The target was a glycosyltransferase family 2 protein from Streptococcus agalactiae.

Target sequence: MEKRILVSIIIPIYNSEAYLKECVQSVLQQTHPLIEVILIDDGSTDNSGGICDNLSQEDNRILVFHKKNGGVSSARNLGLDKSTGEFITFVDSDDFVAPNMIEIMLKNLITENADIAEV

Starting binder sequence: RRRFITLDSEGYFQFLVRKISYRAVDEEVDLDDYLVLLPFRLEDGSTLYIVADRDGDREFFVRLPGSDRVLRAEDIRYIRVR

The two are predicted to dock like this:
């Protein structure tokens, strides 16, 4: 079990107030225990930024960064700059993920000595 | 638009990535011929592109720092979890 490996989960966010909380909650429920969740608010004009701030107050694995709108790639790059995990993944703010996604992907990646796993 | 991402989510692109070693090959490519699934910056300042060709096969390209050229990247170990 690779439970001591830190995985960084980068979520770029732009005007996702309708979906964001459910997305982050699915990420927090991952069976792989050692995660950091990096929320990059890409200059949202809705309540997304406020939702991010509230979520970070409720769970210390959540880090929030606000930036001027620059597009999804700029948000992903800022998330990479802030990440400290040995492995990284990107999750879109309007998606949500199965509880065992990281655990299974990481186990396969380590077992196969691979650089990139895809599902 | 909402997606529930699972291990059998055909047509969806979820990647888990570690520190990558690659070898850039002097084979220039045109990104417009591919579907770019994920671009991201590597520690050496290059940009890695995970792309799909017409058949849906994954290929890997890199833009080195300070270059306008996109080159094929080799020696990347990729798996699909099924």
């Amino acid at each position: 079990m690779e439970k001591r490996i830190l995985v960084s989960i980068i979520i770029p966010i732009y005007n996702s107030e309708a979906y964001l909380k459910e997305c982050v909650q699915s990420v927090l429920q991952q069976t792989h225990p050692l995660i950091e969740v990096i929320l990059i608010d890409d200059g949202s004009t809705d309540n997304s930024g406020g939702i991010c701030d509230n979520l970070s107050q409720e769970d210390n694995r959540i880090l929030v960064f606000h930036k001027k709108n620059g597009g999804v790639s700029s948000a992903r790059n800022l998330g990479l700059d802030k990440s400290t995990g040995e492995f990284i993944t990107f999750v879109d703010s309007d998606d949500f993920v199965a509880p065992n996604m990281i655990e299974i992907m990481l186990k396969n990646l380590i077992t196969e000595n691979a650089d990139i796993a895809e599902v | 638009r909402r997606r529930f991402i699972t291990l059998d989510s055909e047509g969806y692109f979820q990647f888990l990535v570690r520190k990558i070693s690659y070898r850039a090959v002097d084979e220039e490519v045109d990104l417009d011929d591919y579907l770019v699934l994920l671009p991201f910056r590597l520690e050496d300042g290059s940009t890695l592109y995970i792309v799909a060709d017409r058949d849906g096969d994954r290929e890997f390209f890199v833009r080195l720092p300070g270059s306008d050229r996109v080159l094929r990247a080799e020696d990347i170990r990729y798996i699909r979890v099924r």

All structures and binding outcomes here came from computational prediction, and none was measured in an assay.

## Round 1

The starting binder, serving as the template, received p.Phe4His and p.Arg58Ala. Its Phe4 had rested on target Phe96, Val97 and Ala98, and its Arg58 had formed a salt bridge with target Glu118. The calculation strongly disfavored the pair. No reliable binding pose emerged, so the loss of hydrophobic contact could not be separated from the loss of charge.

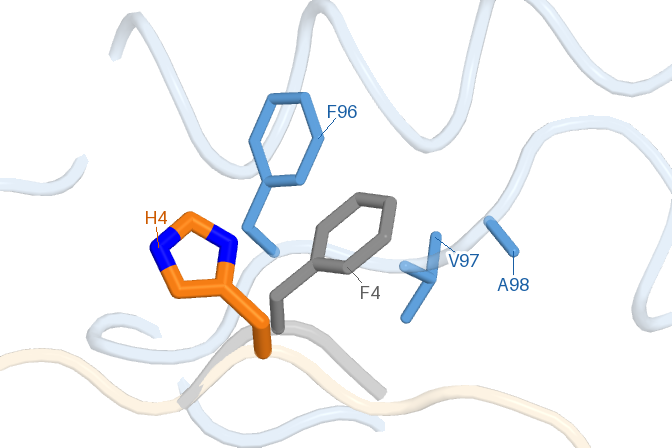
Close-up of p.Phe4His, with the old side chain gray, the new one orange, and target Phe96, Val97 and Ala98 blue. Dashes in these pictures mark polar contacts in a single prediction; a bond that most other predictions lack is treated as absent in the text.

## Round 2

Next came p.Leu38Val, p.Phe40Met and p.Arg80Glu. Binder Leu38 and Phe40 had both leaned on target Phe90, and Arg80 on target Glu118. Predicted affinity decreased. Val38 made no lasting contact, Met40 lay against target Leu80 and Ile88 instead, and Glu80 only grazed Glu118. Uncovering Phe90 and bringing two acids together were both plausible costs.

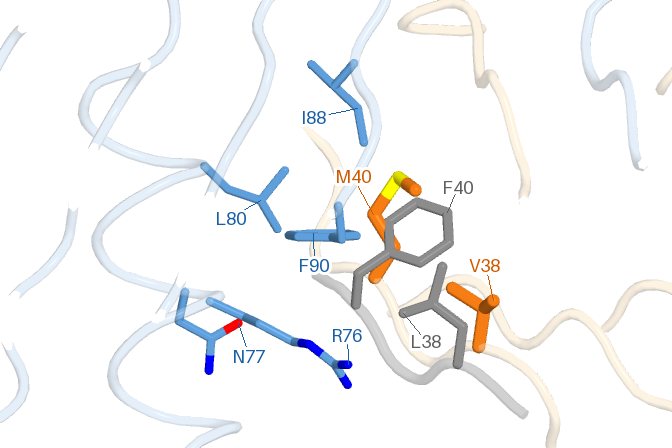
p.Phe40Met and p.Leu38Val, with target Leu80, Ile88 and Phe90.

## Round 3

The replacements p.Tyr78Arg and p.Arg80Tyr swapped two side chains along a binder strand. Tyr78 had covered target Ile116 and hydrogen-bonded to Glu118, which Arg80 also touched. This variant came out far behind in the prediction, with no trustworthy pose. The net charge was unchanged, suggesting that the placement of the ring and the cation mattered.

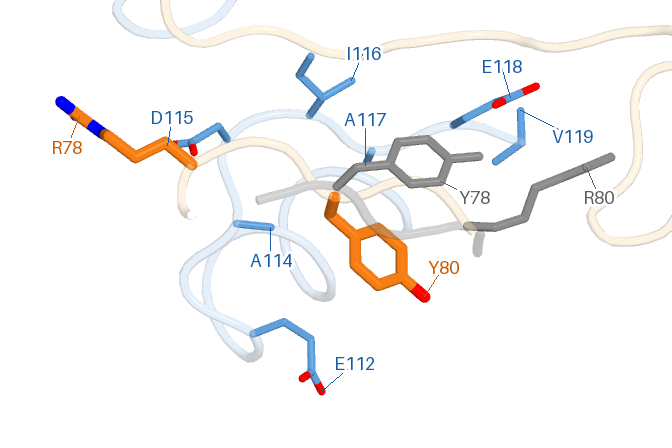
p.Tyr78Arg and p.Arg80Tyr laid onto the earlier pose, with target Ile116 and Glu118.

## Round 4

This round combined p.Gln14Leu and p.Ile79Thr. Binder Gln14 had hydrogen-bonded to target Thr89 and the Phe90 backbone while touching Met101 and Val119. Ile79 had sat against target Asn108, Glu112, Ala114 and Ala117.

Predicted affinity increased, and the variant became the template. Leu14 met target Met105, Thr79 hydrogen-bonded to Asn108, and both kept their backbone pairing with the target. Leucine may have suited the methionine-rich surface, and threonine the polar edge of the helix, though neither was tested alone.

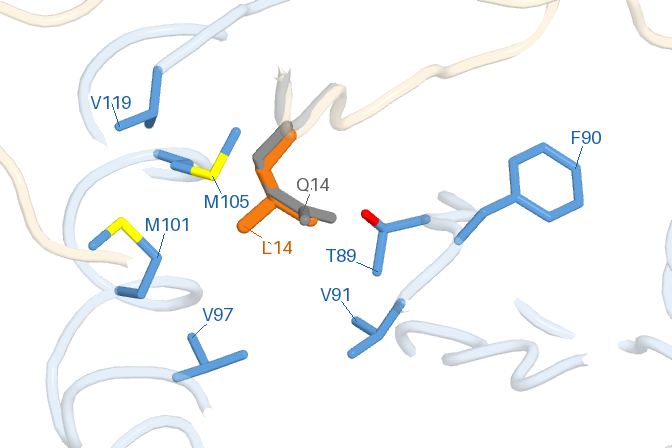
p.Gln14Leu, with target Thr89, Phe90, Met101, Met105 and Val119.

## Round 5

The template received p.Phe4Pro and p.Lys19Arg. Its Phe4 had contacted target Phe96 and Ala98, while Lys19 had only brushed target Glu86 and Asp115. The calculation disfavored the result. Pro4 retained just Phe96, Arg19 stayed peripheral, and binder Arg3 lost its hold on target Asp95. Proline may have disturbed the short first strand in this setting.

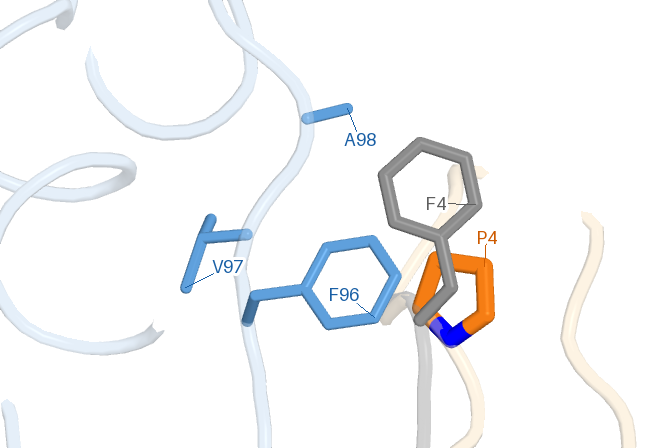
p.Phe4Pro, with target Phe96, Val97 and Ala98.

## Round 6

Two loop positions changed through p.Phe13Tyr and p.Ile20Lys. Binder Phe13 had lain against target Glu118, and Ile20 against target Ile116. The pair came out ahead in the prediction and was carried forward.

Tyr13 kept the same contact, while Lys20 formed a salt bridge with target Asp115. Binder Arg18 also gained bridges to target Glu86 and Asp115, and Lys19 bonded to the backbone of target Ser83. Better charge matching along this acidic patch was the likeliest explanation.

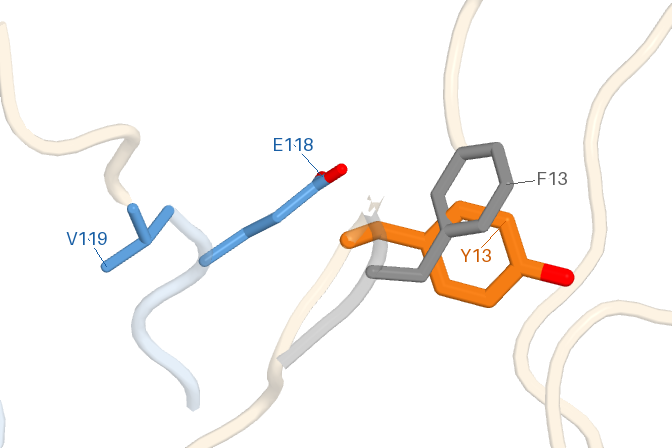
p.Phe13Tyr, with target Glu118 and Val119.

## Round 7

Here p.Tyr12Asp, p.Lys19Arg and p.Pro39Ala came together. Binder Tyr12 had hydrogen-bonded to target Asp95, and Pro39 had scarcely reached target Arg76. Lys19 had bonded to target Leu80, Ser83 and Glu86 and rested on Ile88.

The calculation favored the trio, making it the new template. Asp12 and Ala39 hardly touched the target, while Arg19 lay along the target loop from Ser83 to Glu86, adding a hydrogen bond to the Gly85 backbone. Arginine's several donors might have helped, but the same replacement had been in the disfavored round 5 pair, so the cause remained uncertain.

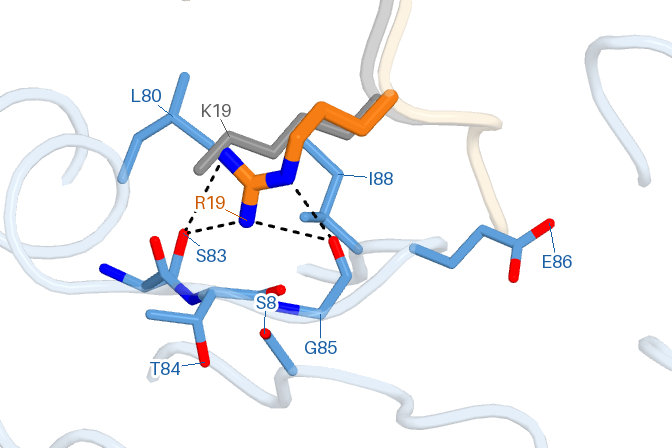
p.Lys19Arg, with target Ser83, Thr84, Gly85, Glu86 and Ile88.

## Round 8

In this round p.Phe4Pro was paired with p.Asp8Ala. Binder Phe4 had touched target Phe96, and Asp8 had no regular partner. Predicted affinity stayed about level, and the template was kept. Neither new residue made a lasting contact, and binder Arg3 lost its backbone pairing with Phe96. This template apparently depended little on the Phe4 ring.

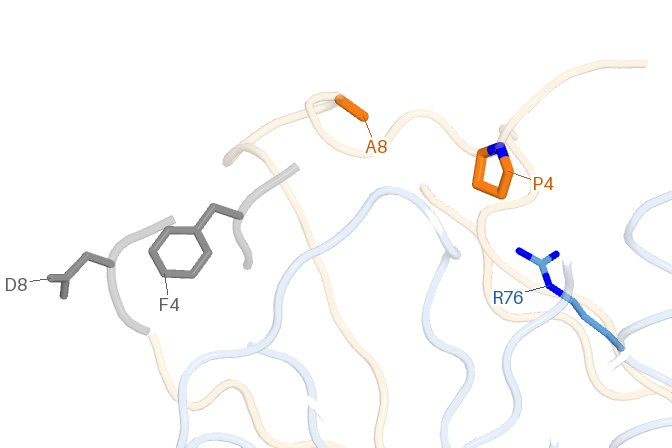
p.Phe4Pro and p.Asp8Ala, with target Arg76 and the old binder laid onto the new pose.

## Round 9

The replacements were p.Val17Ala and p.Arg19Gly. Binder Val17 had paired its backbone with target Ile88 and rested its side chain on Ile116, while Arg19 had held the target's Ser83 loop. Predicted affinity fell sharply, and no dependable pose was found. Alanine and glycine offer less contact and favor strands less than the residues they replaced, so either could have loosened this segment.

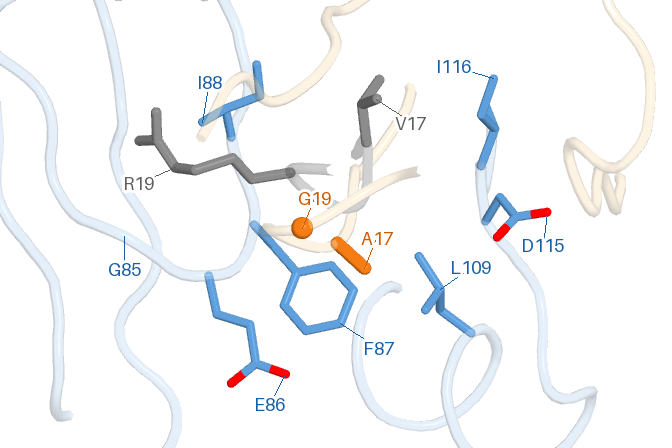
p.Arg19Gly and p.Val17Ala laid onto the earlier pose, with target Glu86, Ile88 and Ile116.

## Round 10

This time p.Phe4Pro accompanied p.Thr6Asp and p.Asp75Gly. Binder Phe4 had contacted target Phe96, Thr6 had contacted Ala98, and Asp75 had just skimmed Asp115. The prediction was essentially a tie, leaving the template in place. Pro4 touched Phe96 and Val97, while Asp6 and Gly75 were marginal. Binder Arg3 again lost its Phe96 pairing, perhaps offset by a new bond from Arg2 to the target Asp94 backbone.

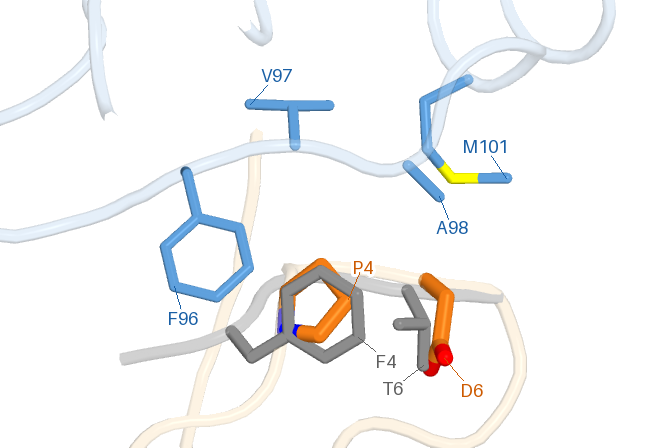
p.Phe4Pro and p.Thr6Asp, with target Phe96, Val97, Ala98 and Met101.

## Round 11

The template took p.Tyr13Asn and p.Arg19Lys. Its Tyr13 had leaned on target Glu118, and Arg19 had run along target Ser83 to Glu86. The calculation showed no clear preference, so neither was adopted. Asn13 hydrogen-bonded to Glu118, and Lys19 kept the Ser83 and Glu86 bonds while touching target Leu80 and Ile88. Either long, basic side chain seemed workable at position 19.

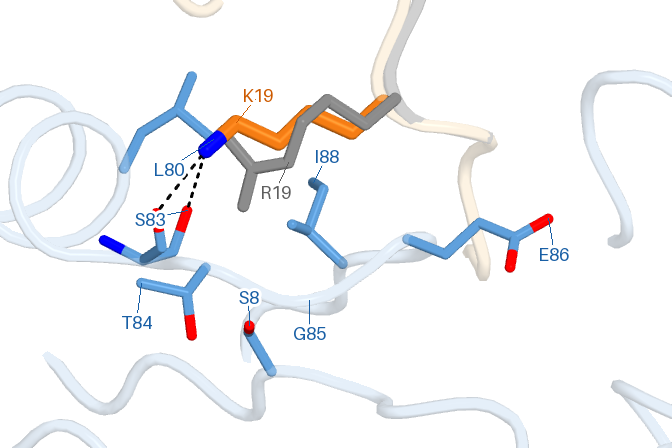
p.Arg19Lys, with target Leu80, Ser83, Glu86 and Ile88.

## Round 12

Here p.Phe4Pro was joined by p.Arg80Val. Binder Phe4 had sat on target Phe96, and Arg80 had formed a salt bridge with target Glu118. Predicted affinity hardly moved, and the template stayed. Both new residues made only glancing contact, and binder Arg3 lost its Phe96 pairing. Binder Arg58 pressed more closely on Glu118, which may have made the Arg80 bridge dispensable.

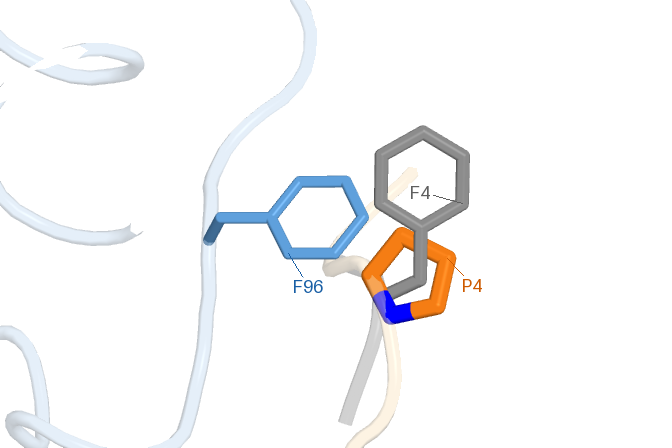
p.Phe4Pro, with target Phe96.

## Round 13

Two basic residues changed with p.Arg2Ala and p.Lys20Glu. Binder Arg2 had touched target Tyr19 and bridged to Glu22, and Lys20 had bridged to target Asp115. The variant came out far behind in the prediction.

Ala2 had no steady partner, Glu20 sat near the like-charged Asp115, and the binder's first strand lost contacts with target Asp95 and Phe96. Binder Asp12 also ended up close to Asp95. Lost attraction and added repulsion probably acted together.

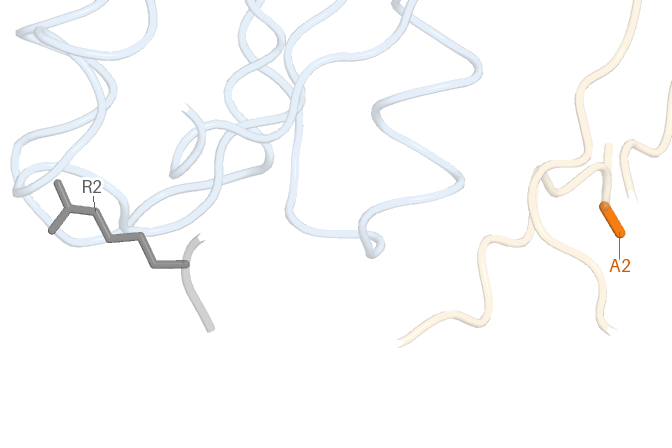
p.Arg2Ala, with the old binder laid onto the new pose and no target residue near enough to draw.

## Round 14

This round introduced p.Arg2Met, p.Arg18Tyr and p.Thr79Phe. Binder Arg2 had contacted target Tyr19 and Glu22. Arg18 had rested on target Phe87, bonded to the Ala114 backbone and bridged to Asp115, and Thr79 had nestled against target Glu112, Ala114 and Ala117.

Predicted affinity decreased. Met2 spread over more of the target and Tyr18 kept Phe87, but both salt bridges and the Ala114 bond vanished. Phe79 touched target Asn108 and Glu112 but left the alanines. The added hydrophobic surface apparently did not repay those losses.

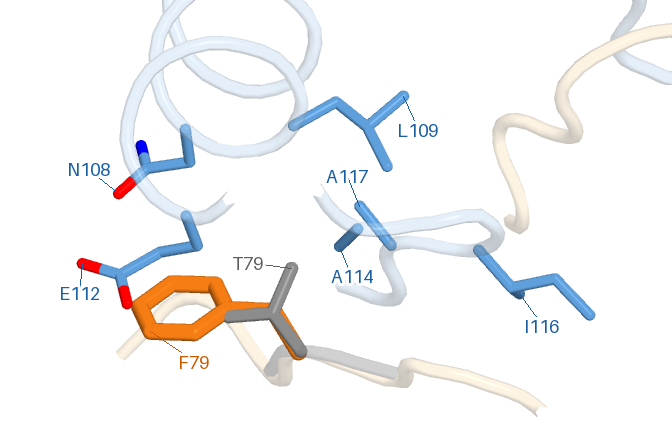
p.Thr79Phe, with target Asn108, Glu112, Ala114 and Ala117.

## Round 15

Three binder arginines changed through p.Arg3Lys, p.Arg58Met and p.Arg80Met. Arg3 had bridged to target Asp92 and Asp95, and the other two to target Glu118. The calculation disfavored the set. Lys3 held Asp95 but not Asp92, and the methionines scarcely reached Glu118. Unlike in round 12, that glutamate lost both its arginines, a likely cost alongside the missing Asp92 bridge.

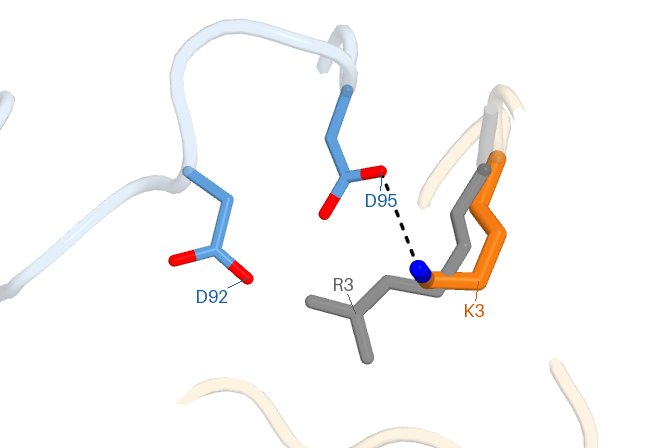
p.Arg3Lys, with target Asp92 and Asp95.

## Round 16

The next set was p.Leu14Val, p.Arg58Asp and p.Arg80Gln. Binder Leu14 had touched target Met105 and paired with the Val119 backbone, while both arginines had bridged to target Glu118. Predicted affinity dropped steeply.

Val14 preserved those contacts, but Asp58 and Gln80 had none that lasted, and binder Leu38 came away from target Arg76 and Phe90. Putting an acid where Glu118 had found a cation may explain why this fared worse than round 15.

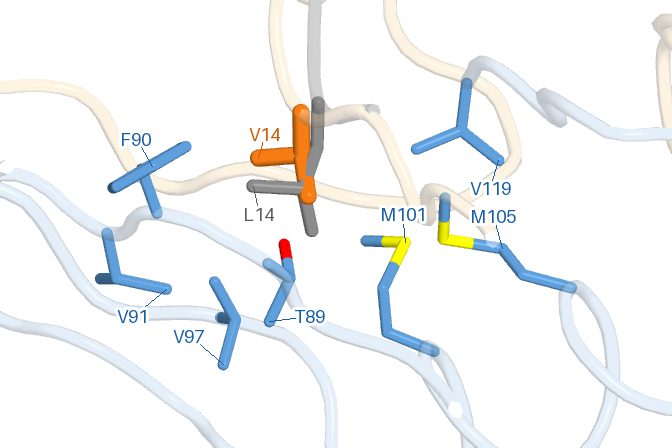
p.Leu14Val, with target Met105 and Val119.

## Round 17

Here p.Leu14Gln and p.Thr79Ile restored starting residues, alongside p.Arg77Pro. Binder Leu14 had contacted target Met105 and Val119. Arg77 had paired with the backbone of target Asp115 and Ile116 and bonded to Glu112 and Asn113, while Thr79 had continued the pairing through Glu118.

The calculation strongly disfavored this variant. Gln14 regained its original hydrogen bonds, but Pro77 lost its hold and Ile79 no longer paired. Because isoleucine had paired well in the starting design, proline, which lacks a backbone NH, was the main suspect.

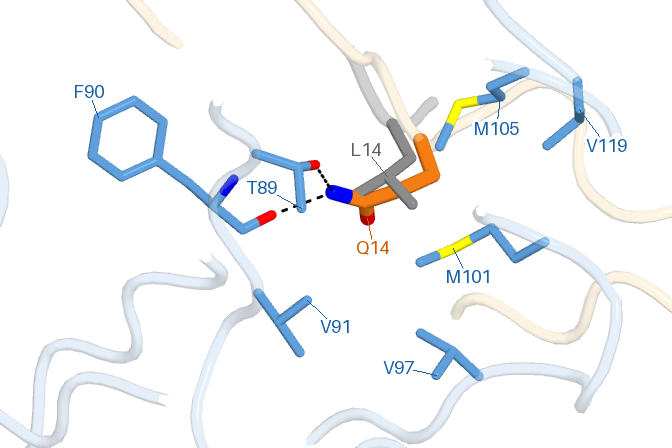
p.Leu14Gln, with target Thr89, Phe90, Met101 and Met105.

## Round 18

The template received p.Phe40Leu and p.Tyr78Pro. Its Phe40 had covered target Leu80, Ile88 and Phe90, and Tyr78 had engaged target Ile116 and Glu118. The pair finished far behind in the prediction. Both new residues made only faint contact, and binder Arg18 lost its backbone bonds to target Ala114 and Asp115. Proline probably distorted the strand, while leucine may have been too small for the hydrophobic patch.

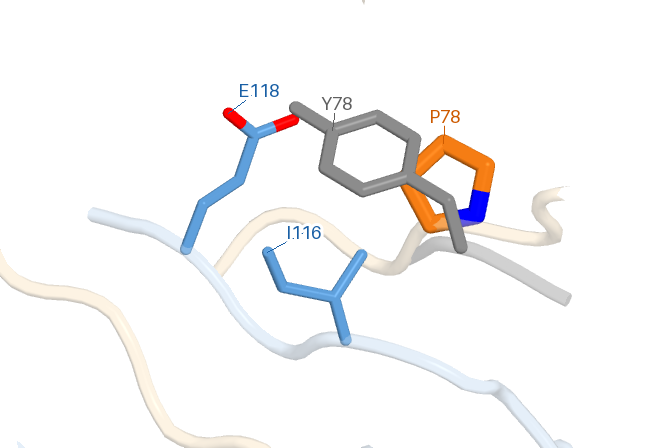
p.Tyr78Pro, with target Ile116 and Glu118.

## Round 19

The replacements p.Val17Gln and p.Asp75Leu were tried together. Binder Val17 had paired with target Ile88 and leaned on Ile116, while Asp75 had been at the fringe of target Asp115. Predicted affinity decreased greatly.

Gln17 lost both contacts, Leu75 remained peripheral, and binder Arg18 lost its Asp115 salt bridge. Position 75 had tolerated glycine in round 10, so the long, polar glutamine in a hydrophobic spot was the likelier cause.

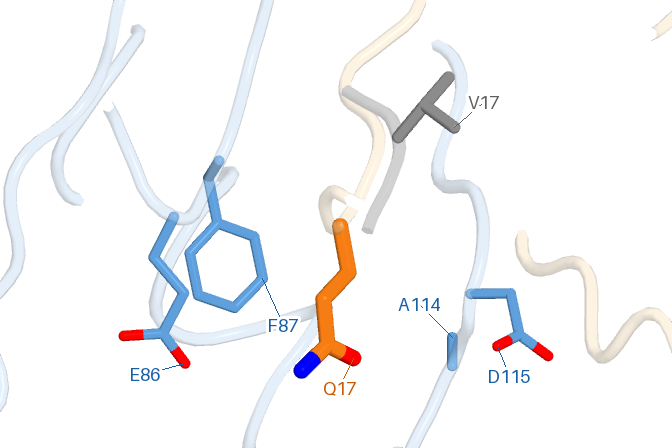
p.Val17Gln, with target Glu86, Phe87, Ala114 and Asp115 and the old binder laid onto the new pose.

## The final design and the target's preferences

The round 7 template was the best overall, far ahead of the start in predicted affinity and with a confidently modelled interface. It carried p.Tyr12Asp, p.Phe13Tyr, p.Gln14Leu, p.Lys19Arg, p.Ile20Lys, p.Pro39Ala and p.Ile79Thr.

Final sequence: RRRFITLDSEGDYLFLVRRKSYRAVDEEVDLDDYLVLLAFRLEDGSTLYIVADRDGDREFFVRLPGSDRVLRAEDIRYTRVR

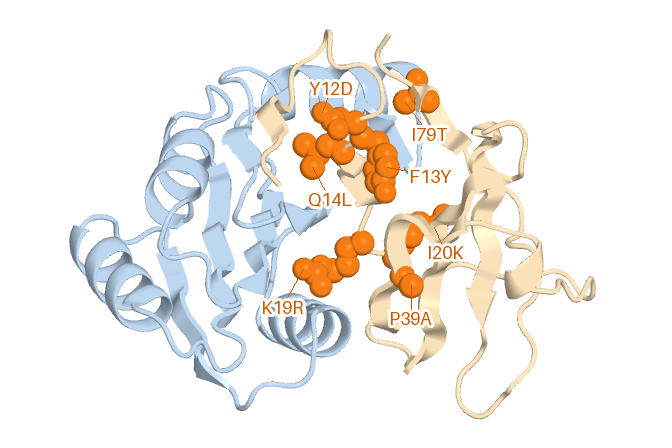
The final complex, with the target pale blue, the binder pale orange, and side chains that differ from the start as orange spheres.

Every round changed several residues, so single-position preferences remained inferences. The predictions favored intact backbone pairing from binder positions 14–19 and 77–81 to the target's Asp115–Val119 and Glu86–Thr89 segments. Hydrophobic side chains supported that pairing: Leu14 and Leu16 at target Met105, Val17 and Tyr78 at Ile116, and Leu38 and Phe40 at Phe90. A small polar residue was compatible with position 79.

Around this core, the calculations favored basic binder residues facing the target's acids: Arg2 at Glu22, Arg3 at Asp92 and Asp95, Arg18 and Lys20 at Asp115, and arginine at Glu118, where Arg58 could suffice without Arg80. Position 19 accepted lysine or arginine, and positions 4, 6, 8 and 13 appeared fairly tolerant.

The predictions went against variants with proline at 77 or 78, alanine or glutamine at 17, smaller side chains at 38 or 40, or acids at 20, 58 or 80.